Side-chain recognition between a minibinder and an HMA domain

The target was an HMA (heavy-metal-associated) domain-containing protein, possibly represented here by a single domain.

Target sequence: MKTVTLNIEGMTCGGCVNSVTRILEAVEGVEKAHVDLASGRAVINIAEGKTDTAQLIEAIENAGFDASLPA

Starting binder, 76 residues: SERQREFLVMISKQFRAMVEKNGARSAEDVERVREQMNKRADHILKDMGLDSDEFRERVRQRLREDERRIVDELNN

Modelled complex:
Amino acid sequence: MKTVTLNIEGMTCGGCVNSVTRILEAVEGVEKAHVDLASGRAVINIAEGKTDTAQLIEAIENAGFDASLPA
Amino acid sequence: SERQREFLVMISKQFRAMVEKNGARSAEDVERVREQMNKRADHILKDMGLDSDEFRERVRQRLREDERRIVDELNN
Repeated sequence: MKTVTLNIEGMTCGGCVNSVTRILEAVEGVEKAHVDLASGRAVINIAEGKTDTAQLIEAIENAGFDASLPA
Repeated sequence: SERQREFLVMISKQFRAMVEKNGARSAEDVERVREQMNKRADHILKDMGLDSDEFRERVRQRLREDERRIVDELNN
């Protein structure tokens, strides 16, 4: 199991947090996703070999949000 | 309702901010951002329990209005 941290733009309400959480949890290989409203940061536990950071970013951006690696 | 009005204000602000962040310079650029905002809005509405066909269309209309204003600004 590996942990991925992403910055998510547009995190302005609890509904936004719930949406991003569900998007991430729907990705095969994601075991757990925690999204923090105040920081706009997502911490995702993934099964290596089933998914990776690029697939997580693609899923978020495909839903209309912006995701990036933290600096 | 008040929740609907607040959502419209919020999504409109996010749209304009995204246009600026992406450096949109043409009507086509703004259209692409609007389409991205439609996807974002659909997800948020679903989680807020505001996901009705009527309100989804209202949100799309608001973003099309915002798009027209932004494109007009680009042409001036």

The site spanned two helical stretches of the target, Gly15 to Ile23 and Glu61 to Ala63, and the adjoining loops, Glu9 to Cys13 and Gly64 to Asp66. The binder met it with its first and second helices. Each step mutated the baseline, meaning the best design so far, and was compared with it. All structures and changes in binding described here were predicted, not measured.

1. The mutation p.Lys21Arg replaced a helix 1 lysine that lay against target Glu9 and formed a salt bridge with it. The model expected binding to fall. No reliable pose emerged to explain the loss, which came even though the positive charge was preserved.

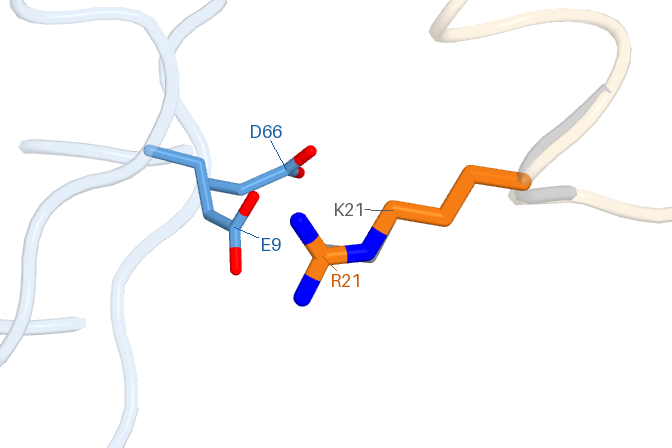
The p.Lys21Arg variant is laid onto the baseline pose near Glu9 and Asp66, with the old side chain gray, the new one orange and target residues blue. Here and below, any dashes link polar atoms that lie close in one sampled model; the discussion ignores those that don't recur across predictions.

2. Also in helix 1, p.Gln14Glu changed a residue that hydrogen-bonded to target Thr12 and the Gly10 backbone. The predicted interaction suffered, and the variant could not be placed with confidence. A glutamate side chain normally cannot donate a hydrogen bond, so the amide donor was probably missed.

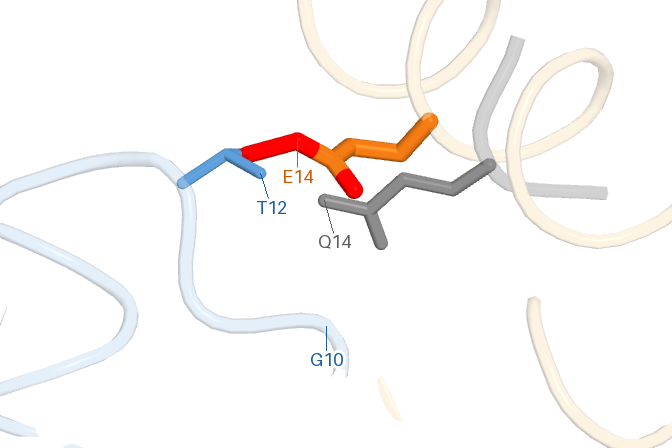
The p.Gln14Glu site is shown with target Gly10 and Thr12.

3. In helix 2, p.Asp47Ala removed a carboxylate that rested against target Asn18, hydrogen-bonded to Ser19 and paired with Arg22. The binder's modelled grip was thereby loosened. The pose was uncertain, but a methyl group presumably could not stand in for those polar contacts.

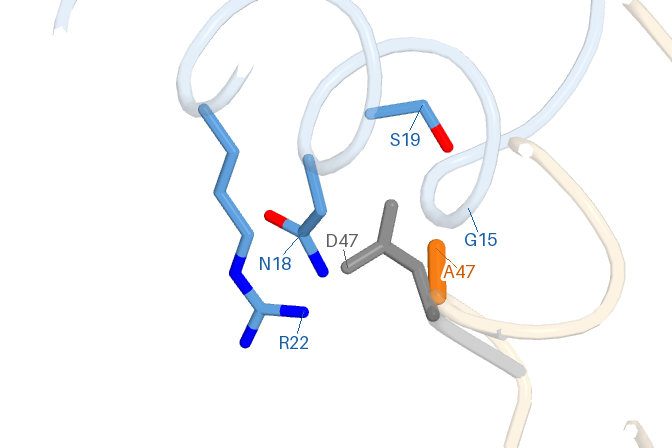
The p.Asp47Ala variant is laid onto the baseline pose beside target Gly15, Asn18, Ser19 and Arg22.

4. The mutation p.Lys46Phe replaced a helix 2 lysine that had no lasting contact with the target. Predicted binding far surpassed that of the starting design, and the variant became the baseline. Phe46 lay against target Arg22, although binder Gln36 eased away from target Gly64. An aromatic ring likely suited the arginine better than another positive charge had.

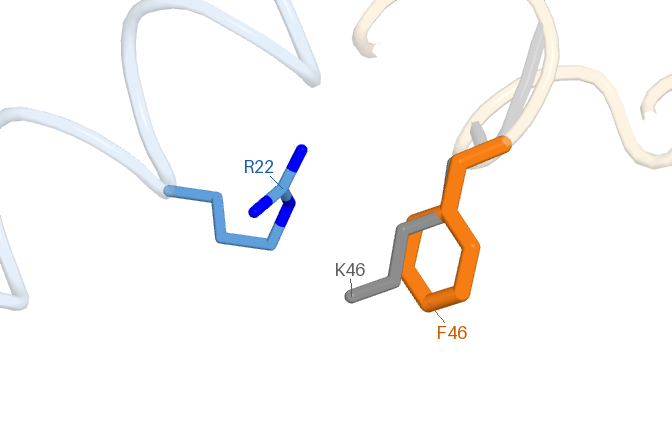
The p.Lys46Phe site is shown with target Arg22.

5. Next, p.Phe46Glu exchanged the ring on target Arg22 for a carboxylate. For computed binding, this was very harmful, and no dependable pose was found. An opposite charge was apparently a poor substitute for a broad packing surface.

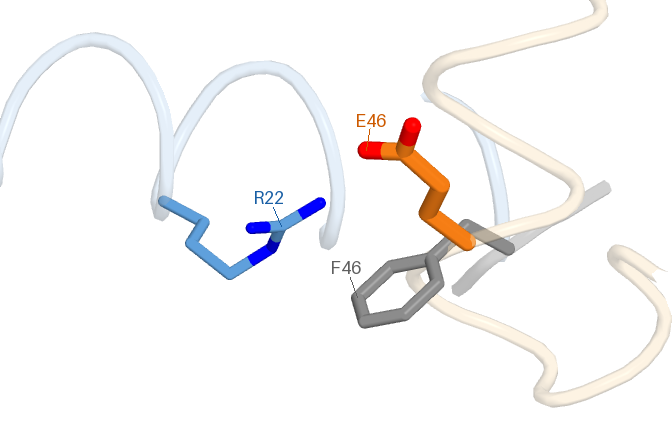
Target Arg22 appears beside p.Phe46Glu.

6. The mutation p.Arg40His altered a helix 2 residue that covered target Gly64 and Phe65, hydrogen-bonded to the Gly64 backbone and shared a main-chain hydrogen bond with Ala63. The variant was expected to bind far less avidly than the baseline. Its placement was doubtful; histidine may have lacked the reach to span this loop.

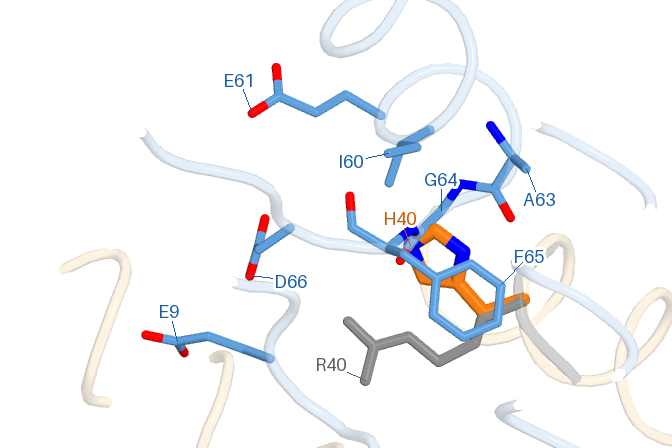
The p.Arg40His variant is laid onto the baseline pose near target Glu9, Ala63, Gly64 and Phe65.

7. In p.Lys21Arg + p.Gln36Lys, the outgoing lysine had rested on target Glu9, while the glutamine had only grazed Gly64. The model expected binding to rise sharply, and both mutations were carried forward. Arg21 stayed against target Glu9 and formed a salt bridge with Asp66; Lys36 bridged to target Glu61 and Asp66 and lay on Gly64. The pair plausibly matched this acidic patch better, although p.Lys21Arg alone had been unfavorable in the starting design.

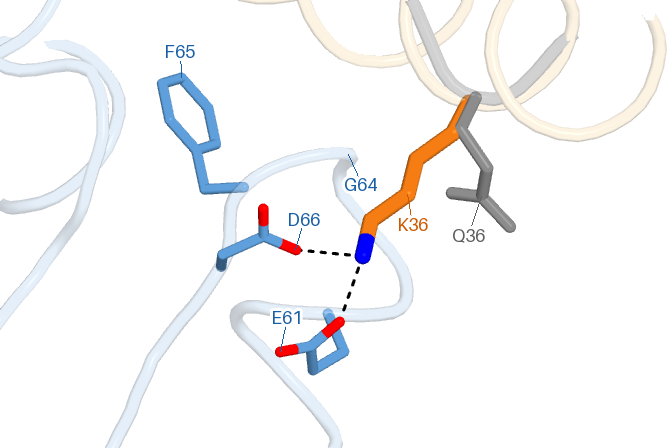
The p.Gln36Lys site is shown with target Glu61, Gly64, Phe65 and Asp66.

8. The pair p.His43Gln + p.Phe46Glu changed two helix 2 neighbors of target Arg22. Phe46 had leaned on it, while His43 had hydrogen-bonded to it, touched target Ile23 and Ala63, and bonded through its backbone to Ser19. The modelled interaction suffered. Gln43 retained the histidine's contacts, but Glu46 scarcely met the arginine. Binder Ile44 also lost its bond to target Ser19, and Asp47 its packing on target Asn18. Step 5 made the missing ring the likelier cause.

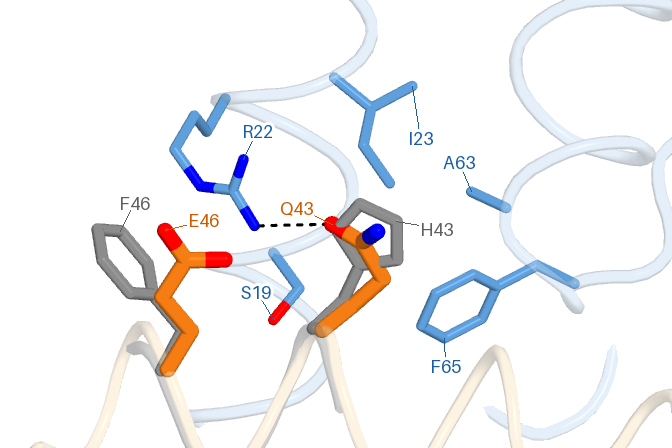
The p.His43Gln + p.Phe46Glu sites are shown with target Ser19, Arg22, Ile23 and Ala63.

9. The mutation p.Gln14His put a ring in place of the amide linking target Gly10 and Thr12. The predicted grip was greatly loosened. His14 bonded to Thr12 alone, and binder Met10 lost contact with target Cys16. Together with step 2, this suggested that glutamine's geometry and donor group both mattered.

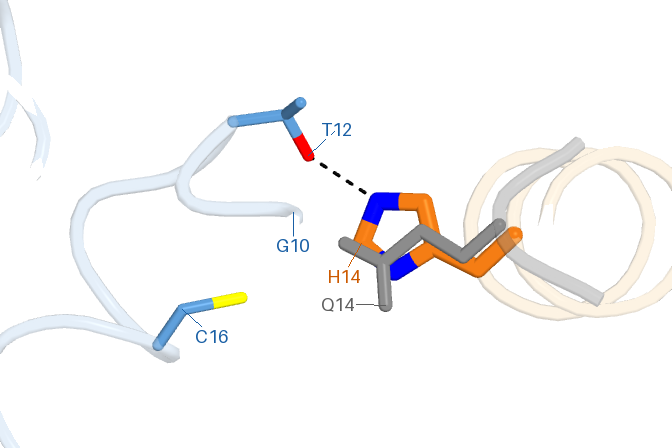
Target Gly10, Thr12 and Cys16 appear around p.Gln14His.

10. In p.Arg40Gln + p.Ile44Glu, the arginine spanning target Ala63 to Phe65 was replaced along with a helix 2 isoleucine seated on target Gly15, Cys16 and Phe65. Computed binding trailed far behind the baseline, with no trustworthy pose. Shortening the arginine or putting a charge on a largely nonpolar surface could each have been responsible.

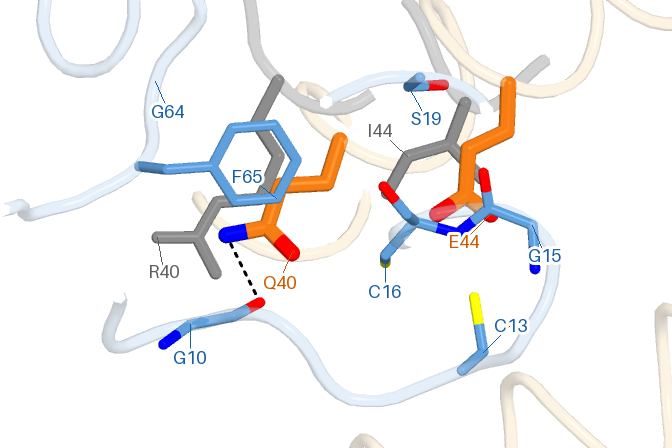
The p.Arg40Gln + p.Ile44Glu sites are shown with target Gly15, Cys16, Gly64 and Phe65.

11. The pair p.Met18Glu + p.Arg40Phe changed the same arginine and a helix 1 methionine that brushed target Gly64 and Asp66. For predicted binding, this was very harmful, and the complex was not confidently modelled. The two effects could not be separated, but phenylalanine has none of arginine's side-chain donors.

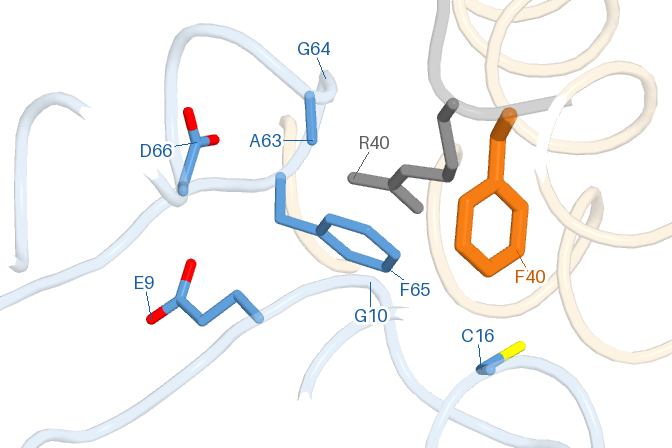
The p.Arg40Phe site is shown with target Glu9, Ala63, Gly64, Phe65 and Asp66.

12. The mutation p.Lys39Arg lengthened a helix 2 residue that only skimmed target Asn62, Ala63 and Gly64. The variant was expected to bind about as well as the baseline and was not retained. Arg39 gained a hydrogen bond to the Asn62 backbone, perhaps worth little at an edge where water could compete.

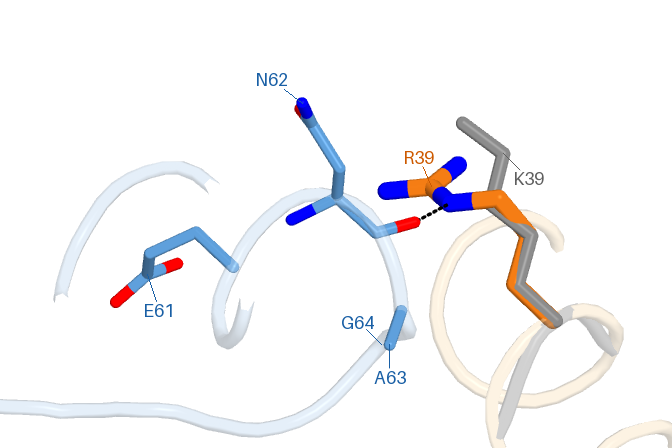
Target Glu61, Asn62, Ala63 and Gly64 appear beside p.Lys39Arg.

13. In helix 1, p.Asn22His replaced an asparagine with no consistent partner on the target. The model expected binding to rise, and this variant became the baseline. His22 both hydrogen-bonded to target Asp66 and packed against it, probably reinforcing the patch already held by binder Arg21 and Lys36.

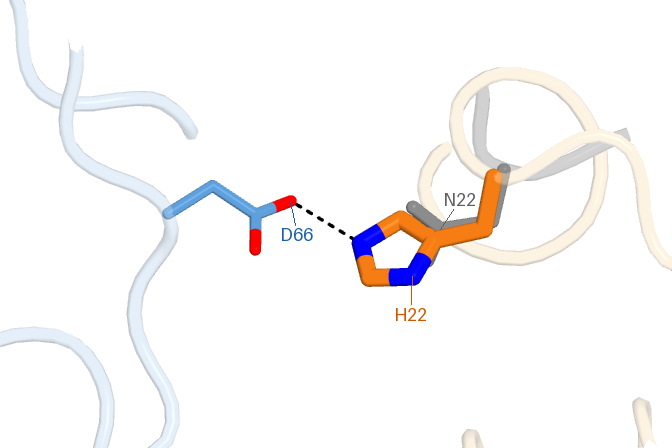
The p.Asn22His site is shown with target Asp66.

14. The pair p.Ile44Tyr + p.Phe46Leu enlarged the residue on target Gly15, Cys16 and Phe65 and shrank the one on Arg22. The predicted interaction suffered. Tyr44 touched target Cys16, Ser19 and Phe65 and bonded to the Gly10 backbone, whereas Leu46 hardly reached Arg22. Binder Lys36 and Met48 also gained contacts, while Asp47 slipped off target Asn18. Weaker packing on the arginine or the tyrosine's bulk may have outweighed the gains.

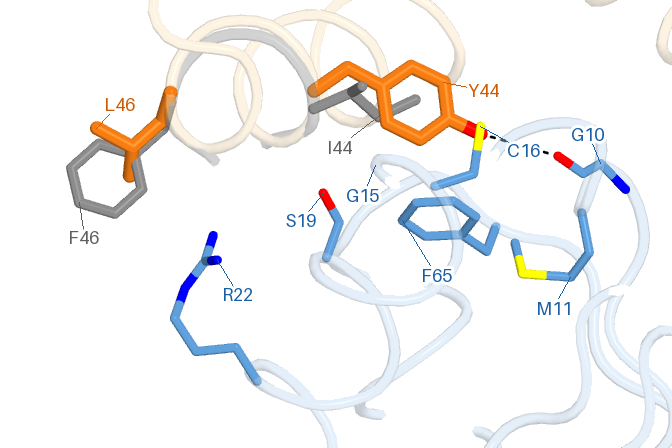
The p.Ile44Tyr + p.Phe46Leu sites are shown with target Gly10, Cys16, Ser19, Arg22 and Phe65.

15. The reversion p.Lys36Gln neutralized the residue paired with target Glu61 and Asp66. The modelled grip was thereby loosened. Gln36 made only glancing contact with target Gly64. This single change indicated that Lys36 contributed in its own right, most likely through its salt bridges.

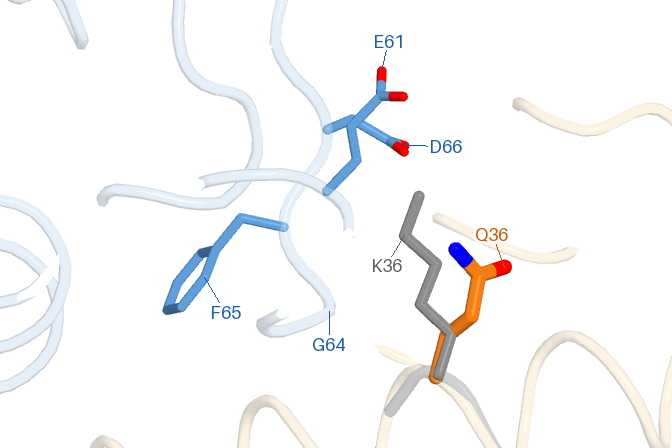
Target Glu61, Gly64, Phe65 and Asp66 appear around p.Lys36Gln.

16. In p.Met18Asn + p.His43Thr, the methionine had lightly touched target Glu9, Gly64 and Asp66, and the histidine had engaged Ser19, Arg22, Ile23 and Ala63. Predicted binding trailed that of the baseline. The new asparagine hydrogen-bonded to target Glu9 and the threonine to the Ala63 backbone. These bonds apparently failed to offset the losses, which included the histidine's contacts and the salt bridge from binder Lys36 to target Glu61.

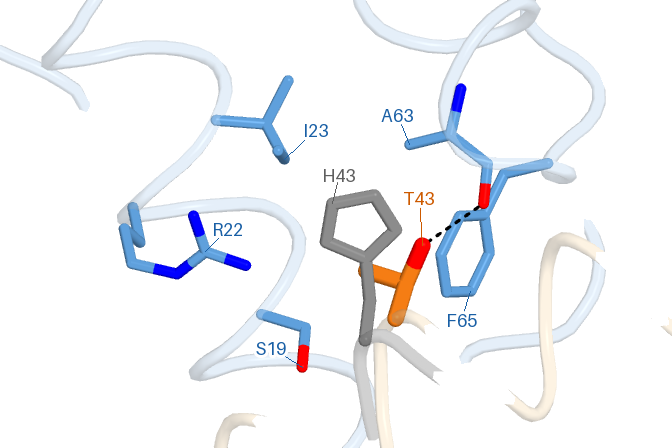
The p.His43Thr site is shown with target Ser19, Arg22, Ile23 and Ala63.

17. The mutation p.Ile44Gln placed an amide where isoleucine had met target Gly15, Cys16 and Phe65. For computed binding, it was harmful. Gln44 made only faint contact; binder Met10 left target Cys16, and Gln14 lost its bond to target Gly10. Although Asp47 gained a bond to the target's Ser19 backbone, snug nonpolar packing seemed to matter more.

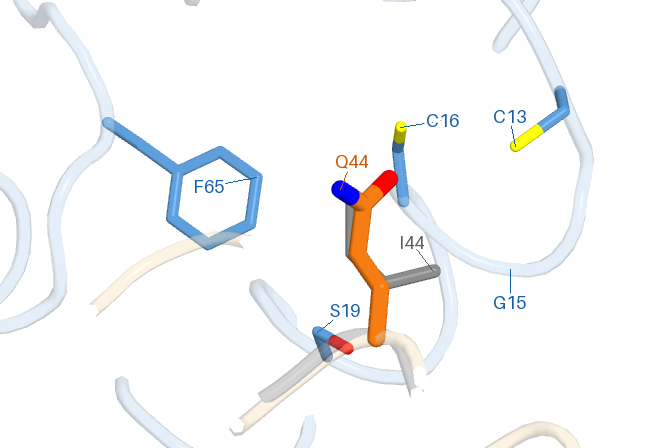
Target Cys13, Gly15, Cys16, Ser19 and Phe65 appear around p.Ile44Gln.

18. The mutation p.Asp47Glu extended the acid that contacted target Asn18, Ser19 and Arg22. The variant was expected to bind about as well as the baseline, which stayed in place. Glu47 kept the salt bridge and reached target Gly15, but the hydrogen bond to Ser19 disappeared, as did that from binder His43 to target Arg22. Given step 3, charge appeared more important here than length.

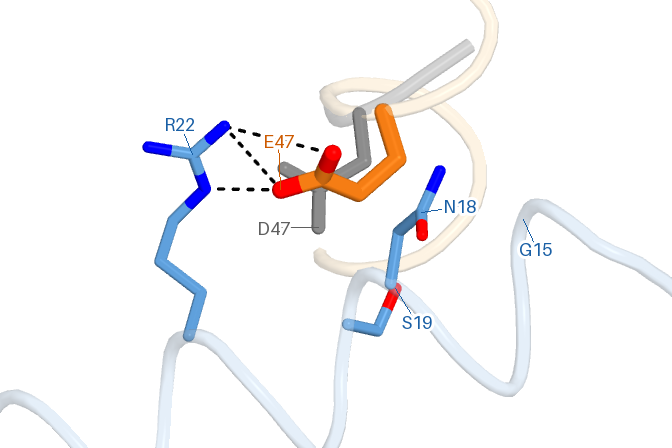
The p.Asp47Glu site is shown with target Gly15, Asn18, Ser19 and Arg22.

The best design was the baseline set at step 13, p.Lys21Arg + p.Asn22His + p.Gln36Lys + p.Lys46Phe. It was predicted to bind far better than the starting design, with a confidently modelled interface.

Final sequence: SERQREFLVMISKQFRAMVERHGARSAEDVERVREKMNKRADHILFDMGLDSDEFRERVRQRLREDERRIVDELNN

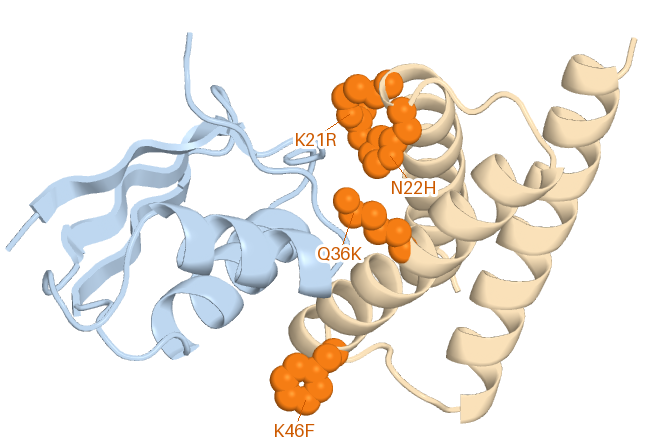
The final complex is shown with the target pale blue, the binder pale orange and the side chains that differ from the start as orange spheres.

At the center of the interface, the predictions favored binder Arg40 across the target's Ala63 to Phe65 segment, nonpolar Ile44 against target Cys16 and Phe65, and the Gln14 amide between target Gly10 and Thr12, with binder Met10 covering the cysteines. Toward the target's acidic Glu9, Glu61 and Asp66, they favored cations and hydrogen-bond donors, supplied by Arg21, Lys36 and His22 in combination. Around target Arg22, they favored an aromatic ring at binder position 46 and either acid at 47, with His43 reaching to target Ile23 and Ala63.

The predictions disfavored every variant that replaced binder Gln14, Arg40 or Ile44, removed the ring at 46, or neutralized position 36 or 47. An added hydrogen bond did not reliably improve predicted binding, particularly when established packing was given up with it.